Target, Carrier domain-containing protein: MPVSEDRKQEITKSLKRCSEETLAAALRFEETKNLDELDAIILGVLARDAANPRPDGVASVTDDMKLIEDIGMDSFGMIEVVMTAEEVLGLTIATEELSGIVTLGDLKKFLRSKFGASAS

Starting minibinder: NPLTPKERALEEINATLRPVYARVLRMIAETERKIGEAATEDLEDDLWILQNRAKFIERLLAEN

Structure prediction before any mutation:
């Protein structure tokens, strides 16, 4: 299905100050629902929103690294990431689900589960 | 403390959300002041994003 102009504008505004690659991945995801796009979207948003980024940004991060302690997120940035994920990926995330997300791997697994659980 | 572990976890999430919400509201007020001095499309886009962020946090707080 083609992406409506209104939907494209929402995604573009939600990804303001993210890289062009992040926006392109998000637009492809909206068109195709190809879950292979998710890692690029997640990393691009984390790169924008890290309060204390690593010297190489997100280039060397791994799934076992903790979002706050290792990647440099703070509470404000984590809320921005969740809001961006809801808007860009078309999800609704309940407040209680936030407490289970500690590592990058937790975040990736959580977001992927929203599509796998719905499809099953 | 009479709270269960689950209730305490939810209360701690709300305790995190309220300061973030207050910060978003301050950023809205600051952005509105800057627009009043010299409006730009960039500032107006920033305001739109912040207003949506405030609505998002309001929804999360209302769910608890």
């Amino acid at each position: 299905m083609p992406v409506s102009e209104d939907r494209k504008q929402e995604i573009t505004k939600s990804l303001k100050r993210c890289s062009e690659e992040t926006l392109a991945a998000a637009l492809r995801f909206e068109e195709t629902k190809n879950l292979d796009e998710l890692d690029a979207i997640i990393l691009g948003v984390l790169a924008r929103d890290a309060a204390n980024p690593r010297p190489d940004g997100v280039a060397s991060v791994t799934d076992d690294m903790k979002l706050i302690e290792d990647i440099g997120m703070d509470s404000f940035g984590m809320i921005e990431v969740v809001m961006t994920a809801e808007e860009v990926l078309g999800l609704t995330i309940a407040t209680e689900e936030l407490s289970g997300i500690v590592t990058l791997g937790d975040l990736k697994k959580f977001l992927r589960s929203k599509f796998g659980a719905s499809a099953s | 403390n009479p709270l269960t572990p689950k209730e305490r976890a939810l209360e701690e999430i709300n305790a995190t959300l309220r300061p973030v919400y207050a910060r978003v509201l301050r950023m809205i007020a600051e952005t509105e002041r800057k627009i009043g001095e010299a409006a730009t499309e960039d500032l107006e886009d920033d305001l739109w994003i912040l207003q949506n962020r405030a609505k998002f946090i309001e929804r999360l707080l209302a769910e608890n």

All structures and outcomes here come from computational prediction, and none has been measured in an experiment.

## Mutant 1: L17→V and R59→M

Substituting L17→V and R59→M in the binder is expected to reduce affinity. In the starting design, which serves as the first template, L17 rests against target I79 and R59 forms a salt bridge with target E86. The mutant cannot be placed reliably on the target, so either the shorter hydrophobic side chain or the lost charge could be responsible.

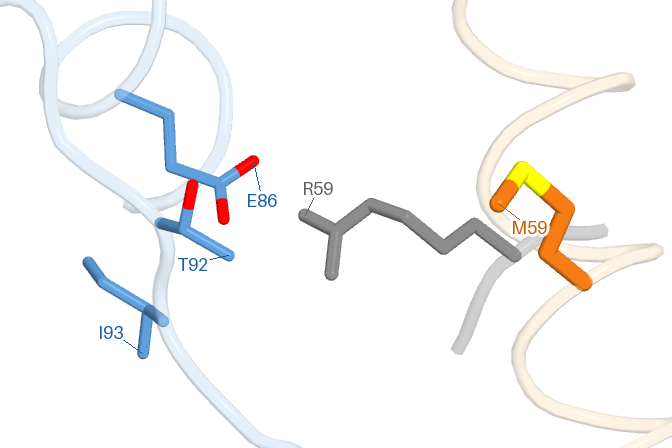
R59→M near target E86, T92 and I93, with the old side chain gray, the new one orange and target residues blue. These views use one predicted model apiece and draw its polar contacts as dashes; some don't hold up in repeat predictions, and the text doesn't count them.

## Mutant 2: P5→A

P5→A leaves the ranking about the same. Neither proline nor alanine keeps a consistent contact with the target from this site early in binder helix 1.

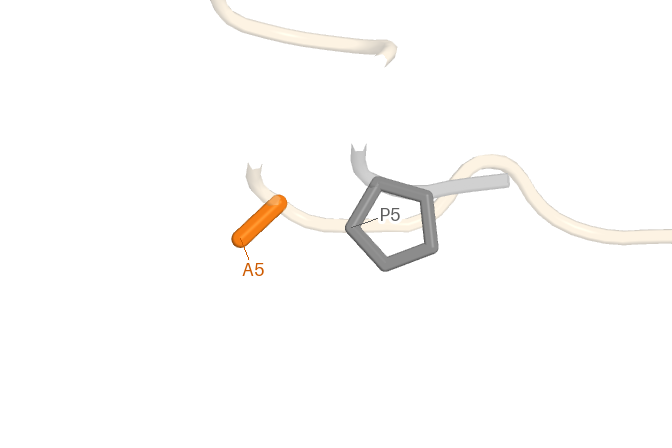
P5→A, with no target residue near enough to draw.

## Mutant 3: L10→I and D42→M

With L10→I and D42→M, predicted binding is essentially unchanged. Isoleucine keeps leucine's contact with target E96. In binder helix 2, methionine gives up the salt bridges to target K16 and R17 and only grazes K16, which suggests that those charge pairs are dispensable.

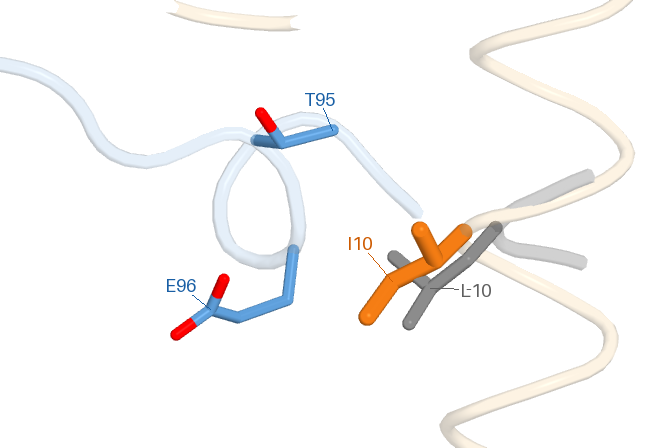
L10→I beside target T95 and E96.

## Mutant 4: F56→L and L60→I

The mutant carrying F56→L and L60→I ranks lower. Template F56 lies against target I79, V82, M83 and E86, while L60 touches target T95 and shares a backbone hydrogen bond with it. A smaller side chain at 56 or altered branching at 60 may spoil this fit, but the mutant's pose is too uncertain to tell.

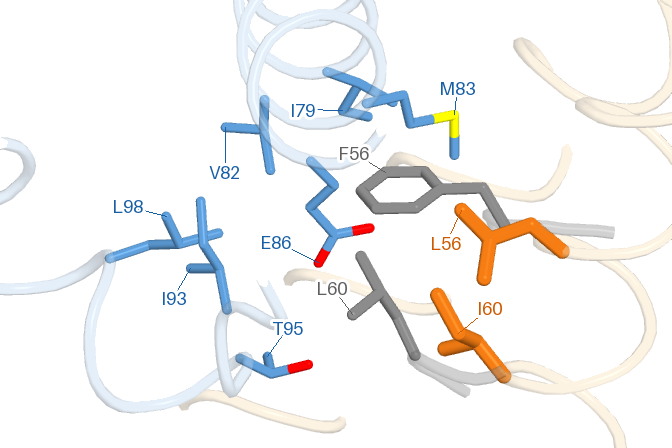
F56→L and L60→I among target I79, V82, M83, E86 and T95.

## Mutant 5: W48→E

W48→E has little effect on predicted affinity. Tryptophan's packing against target K13 becomes a salt bridge, while binder D42 loses its bridge to target K16. The lysine at target position 13 seems to accept either kind of partner.

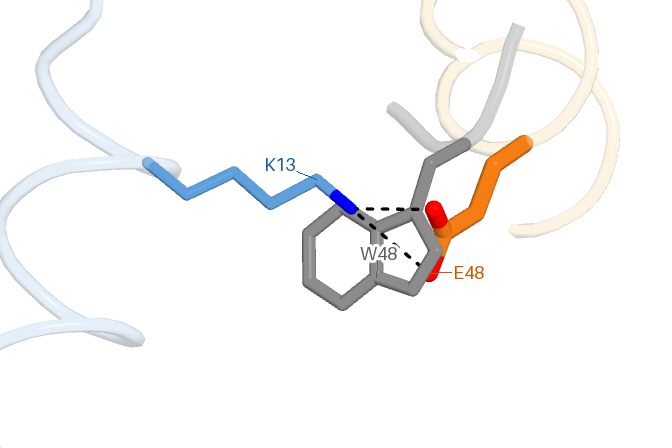
W48→E beside target K13.

## Mutant 6: L10→V and R23→H

Together, L10→V and R23→H rank about level with the template. Valine keeps the contact with target E96 and adds T95, and histidine leans on target F76 as arginine does. The preserved packing probably explains the tolerance.

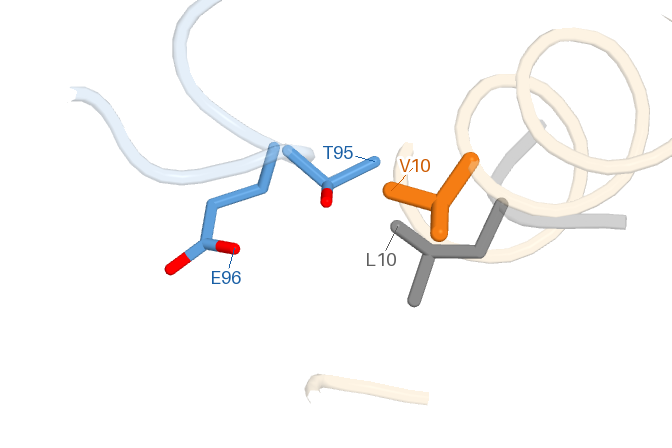
L10→V next to target T95 and E96.

## Mutant 7: I49→R and E63→Q

With I49→R and E63→Q, predicted binding is far stronger, and this mutant becomes the template. Where isoleucine rests on target K16, arginine forms salt bridges with target E80 and E87, hydrogen-bonds to T84 and lies against M83. These gains plausibly outweigh the nearby positive charge of target R48 and a lost bridge between binder D46 and target K16. Glutamine at 63 retains the hydrogen bond to the backbone of target T95. The contacts point toward the arginine, but neither substitution is tested alone.

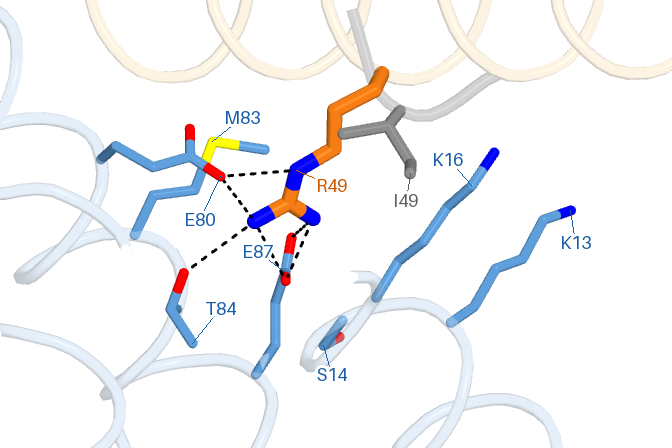
I49→R among target K16, E80, M83, T84 and E87.

## Mutant 8: N52→R

N52→R makes no appreciable difference to the ranking and is not kept. Asparagine only brushes target M83, whereas arginine forms a salt bridge with target E87. Binder R49 already pairs with that glutamate, which may limit the value of another partner.

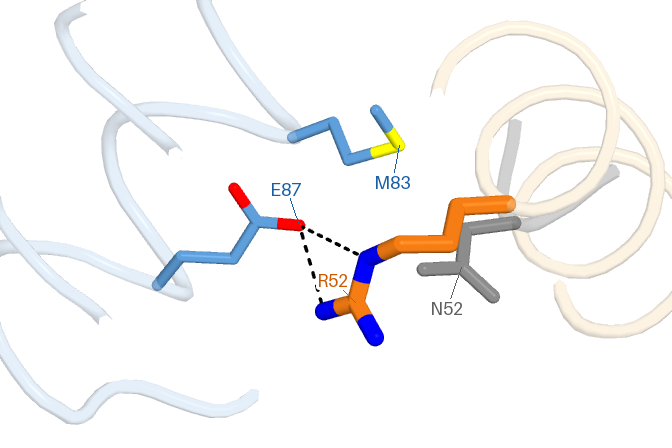
N52→R near target M83 and E87.

## Mutant 9: R53→F and L60→F

Combining R53→F with L60→F weakens predicted binding. Binder F53 loses arginine's salt bridge to target E80 but reaches I79. Binder F60 spreads over target I93, A94, T95 and L98 without the backbone hydrogen bond to T95, and binder I13 loses touch with target L98 and S99. The bulkier rings may be displacing useful interactions as they add their own.

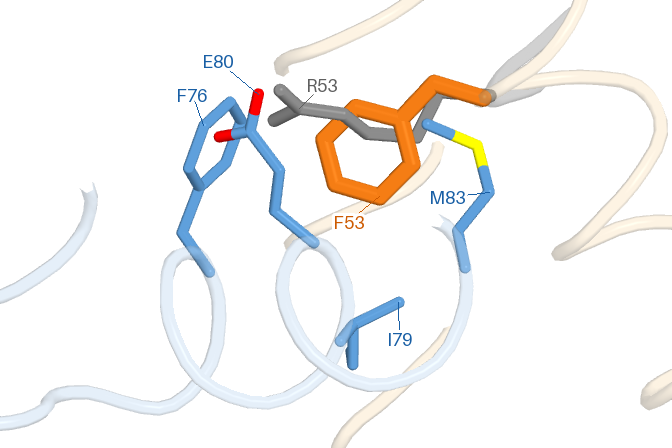
R53→F against target F76, I79, E80 and M83.

## Mutant 10: R49→T and R53→L

R49→T with R53→L is expected to leave affinity about where it is. Threonine loses the polar network of binder R49 and merely skims target M83. Leucine trades the salt bridge to target E80 for contact with I79. Better hydrophobic packing at 53 may offset a loss at 49, although both substitutions could also be minor.

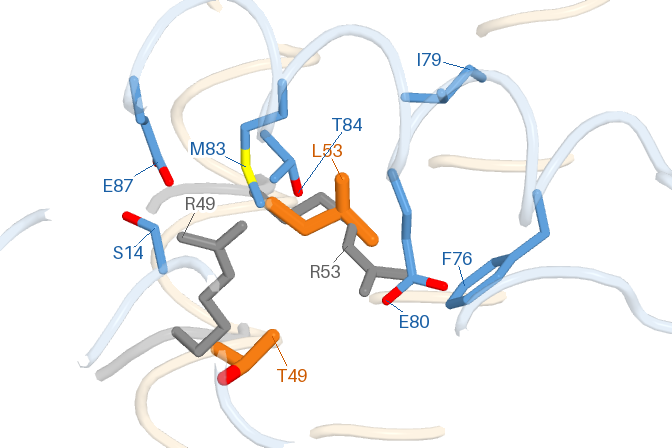
R53→L and R49→T near target F76, I79, E80, M83, T84 and E87.

## Mutant 11: R49→I and R53→I

The pair R49→I and R53→I ranks lower than the template. Both positions lose their salt bridges, and binder I49 finds no lasting contact. Unlike leucine, isoleucine at 53 touches only target E80 and M83, missing F76 and I79, so its β-branched shape may offer less compensation.

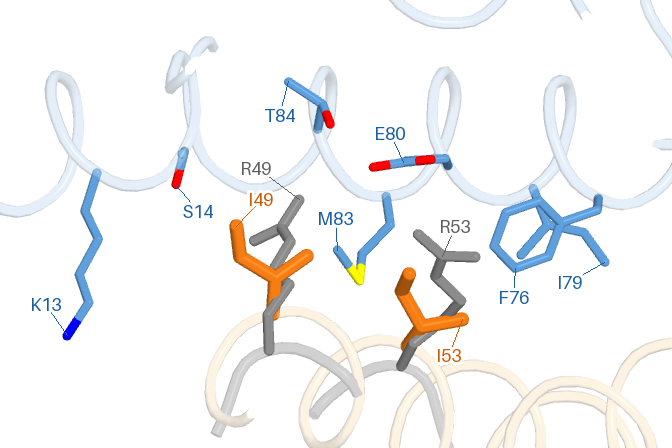
R53→I and R49→I near target F76, I79, E80, M83 and T84.

## Mutant 12: A9→S and F56→N

A9→S and F56→N together are expected to reduce affinity sharply. Serine gains a hydrogen bond to target S99, but asparagine keeps only target M83 from the patch that phenylalanine covers, losing I79, V82 and E86. Putting a small polar group on this largely hydrophobic surface is the likelier cause, consistent with mutant 4.

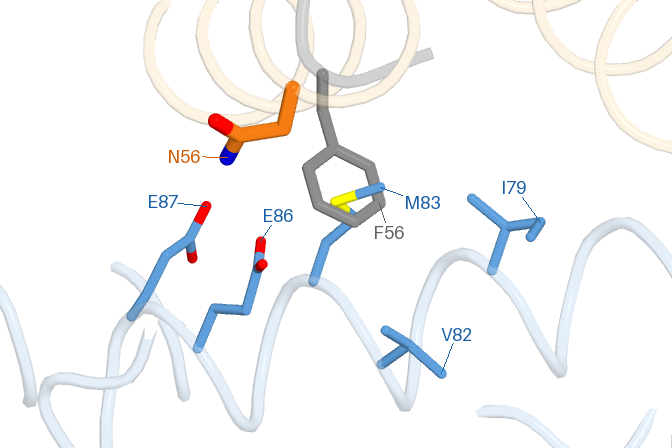
F56→N facing target I79, V82, M83, E86 and E87.

## Mutant 13: R23→Q and N52→F

Predicted binding is weaker with R23→Q and N52→F. Glutamine still meets target F76, and phenylalanine settles against target M83 and E87, while binder V20 loses target I79 and binder V24 gains target F76. A ring may be a poor neighbor for the charged E87, but the contacts give no clear explanation.

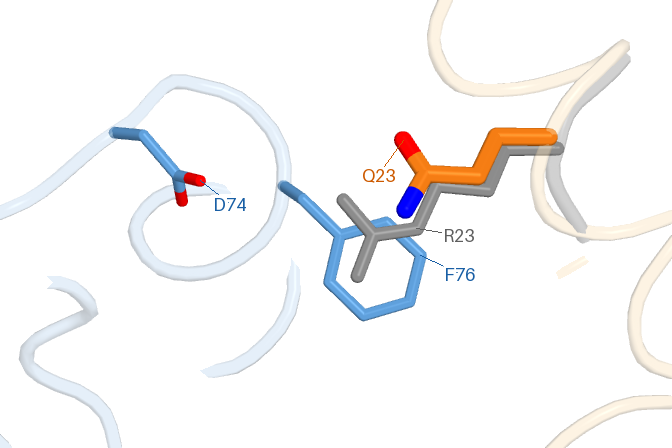
R23→Q beside target D74 and F76.

## Mutant 14: L17→Q and R49→P

The mutant with L17→Q and R49→P ranks far lower, and no dependable pose emerges. Glutamine puts a polar group where leucine meets target I79. Proline removes the arginine that pairs with target E80 and E87, and probably distorts binder helix 2. Either could account for the drop.

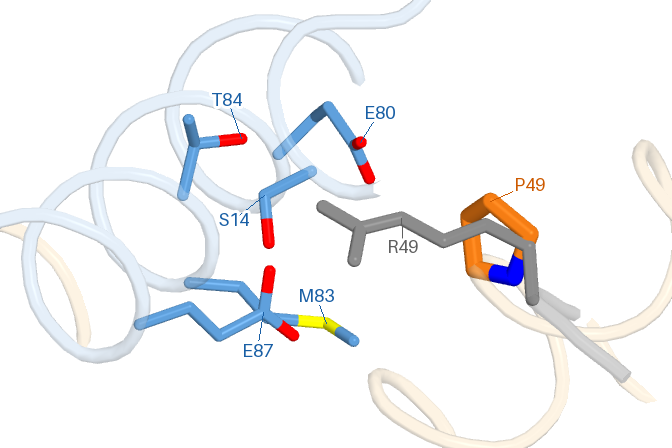
R49→P laid onto the template's pose, near target E80, M83, T84 and E87.

## Mutant 15: R53→M

R53→M alone is expected to enhance affinity and is carried into the template. Methionine gives up the salt bridge to target E80, keeps the packing against F76, E80 and M83, and adds I79. Nearby, binder V24 gains target F76 and binder V20 loses target I79. A flexible nonpolar chain appears to suit this patch better than a charged one. Phenylalanine and leucine reach the same residues in mutants 9 and 10 without a gain, so their shapes or their accompanying substitutions presumably matter.

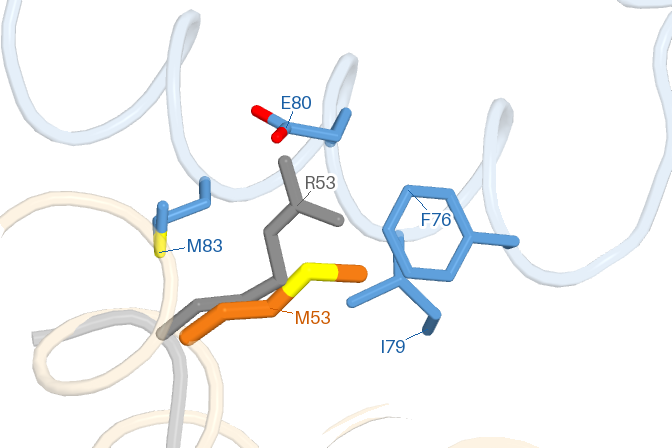
R53→M against target F76, I79, E80 and M83.

## Mutant 16: L25→M

After L25→M, predicted binding stays much the same. This helix 1 position has no persistent contact with the target with either side chain.

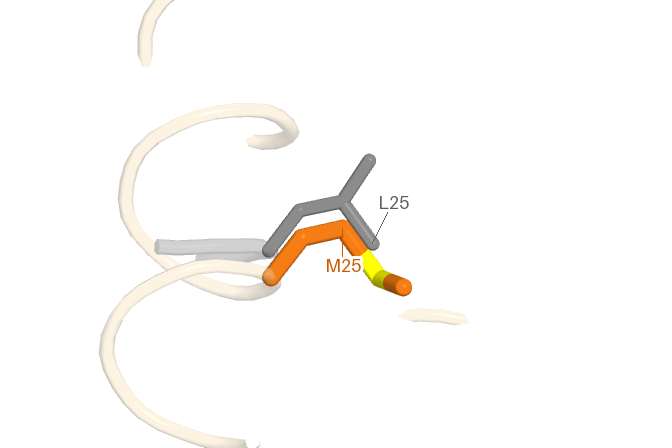
L25→M, with no target residue close enough to show.

## Mutant 17: L10→M and R59→W

L10→M plus R59→W lowers the ranking. Methionine preserves the contacts with target T95 and E96. Tryptophan loses the salt bridge to target E86 and the hydrogen bond to the I93 backbone, and binder Q63 loses its hydrogen bonds to target T95. Since position 10 tolerates other hydrophobic residues, the missing arginine is the more probable cause.

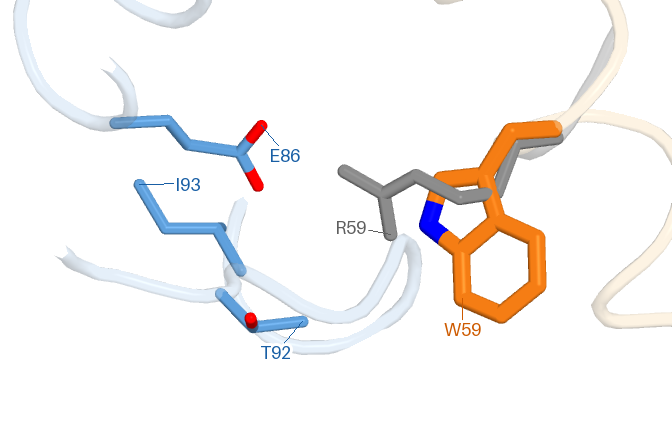
R59→W near target E86, T92 and I93.

## Mutant 18: T16→I and N52→R

With T16→I and N52→R, predicted binding is stronger, and both enter the template. Binder position 16 only grazes target S75 before and after, while arginine bridges to target E87. Binder A9 also gains contact with target E96, and binder E12 a hydrogen bond to target S99. Because N52→R alone is neutral in mutant 8, the gain may depend on the isoleucine, the combination or the methionine now at 53.

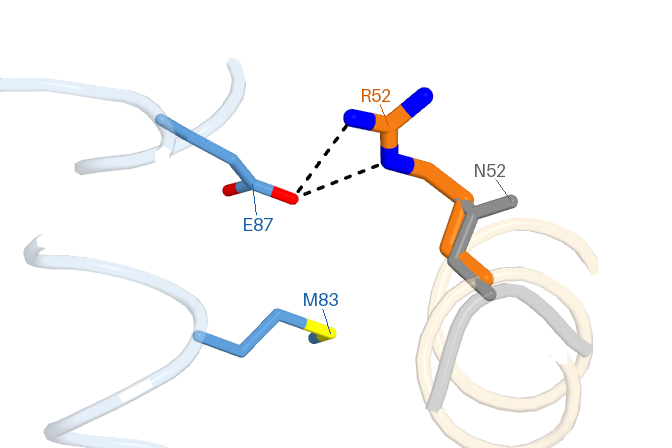
N52→R beside target M83 and E87.

## Mutant 19: R49→I and Q63→E

R49→I and Q63→E, which restore the starting residues, are expected to reduce affinity. Isoleucine loses the bonds to target E80, T84 and E87 and only brushes K13, K16 and M83. Glutamate still hydrogen-bonds to target T95 but brings its negative charge close to target E96. Both effects may contribute, in agreement with mutant 7.

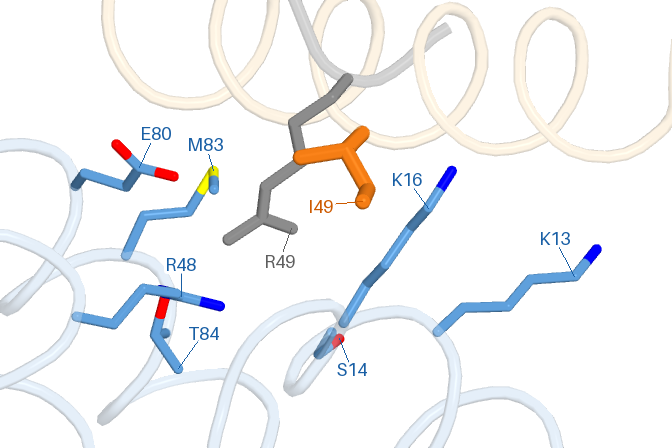
R49→I among target K13, K16, R48, E80, M83 and T84.

## The resulting design and what the predictions favor

Mutant 18 is the best design overall and ranks far above the start, carrying T16→I, I49→R, N52→R, R53→M and E63→Q.

Final sequence: NPLTPKERALEEINAILRPVYARVLRMIAETERKIGEAATEDLEDDLWRLQRMAKFIERLLAQN

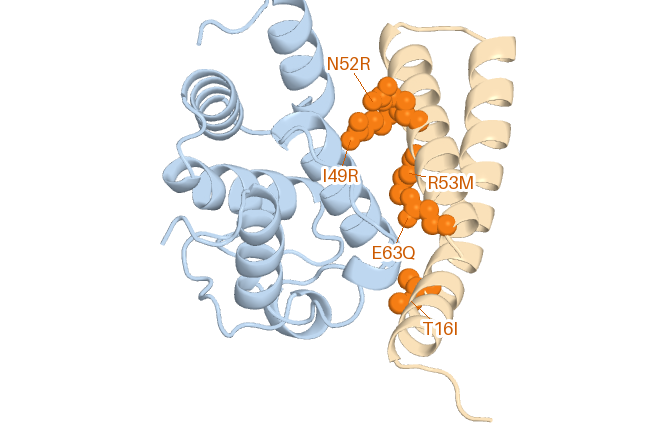
The final complex, with the target pale blue, the binder pale orange and side chains that differ from the start as orange spheres.

The predictions favor a binder that covers target F76, I79, V82 and M83 with nonpolar side chains. Binder F56 and M53 are central, supported by L17, V20, V24, M27 and I57. Methionine at 53 is the only gain isolated by a single substitution, so the other preferences are inferred from pairs and contacts.

Around that core, they favor binder arginines at 49, 52 and 59, facing target E80, E86 and E87. Leucine at 60 and a neutral glutamine at 63 hold target T95 without adding negative charge beside E96. Binder positions 5, 10, 25, 42 and 48 appear more permissive.

The predictions argue against smaller or polar residues at binder positions 17 and 56, proline within helix 2, isoleucine at 49 and loss of the arginine at 59. Added bulk is no remedy, since every mutant with a new aromatic ring at 52, 53, 59 or 60 ranks lower.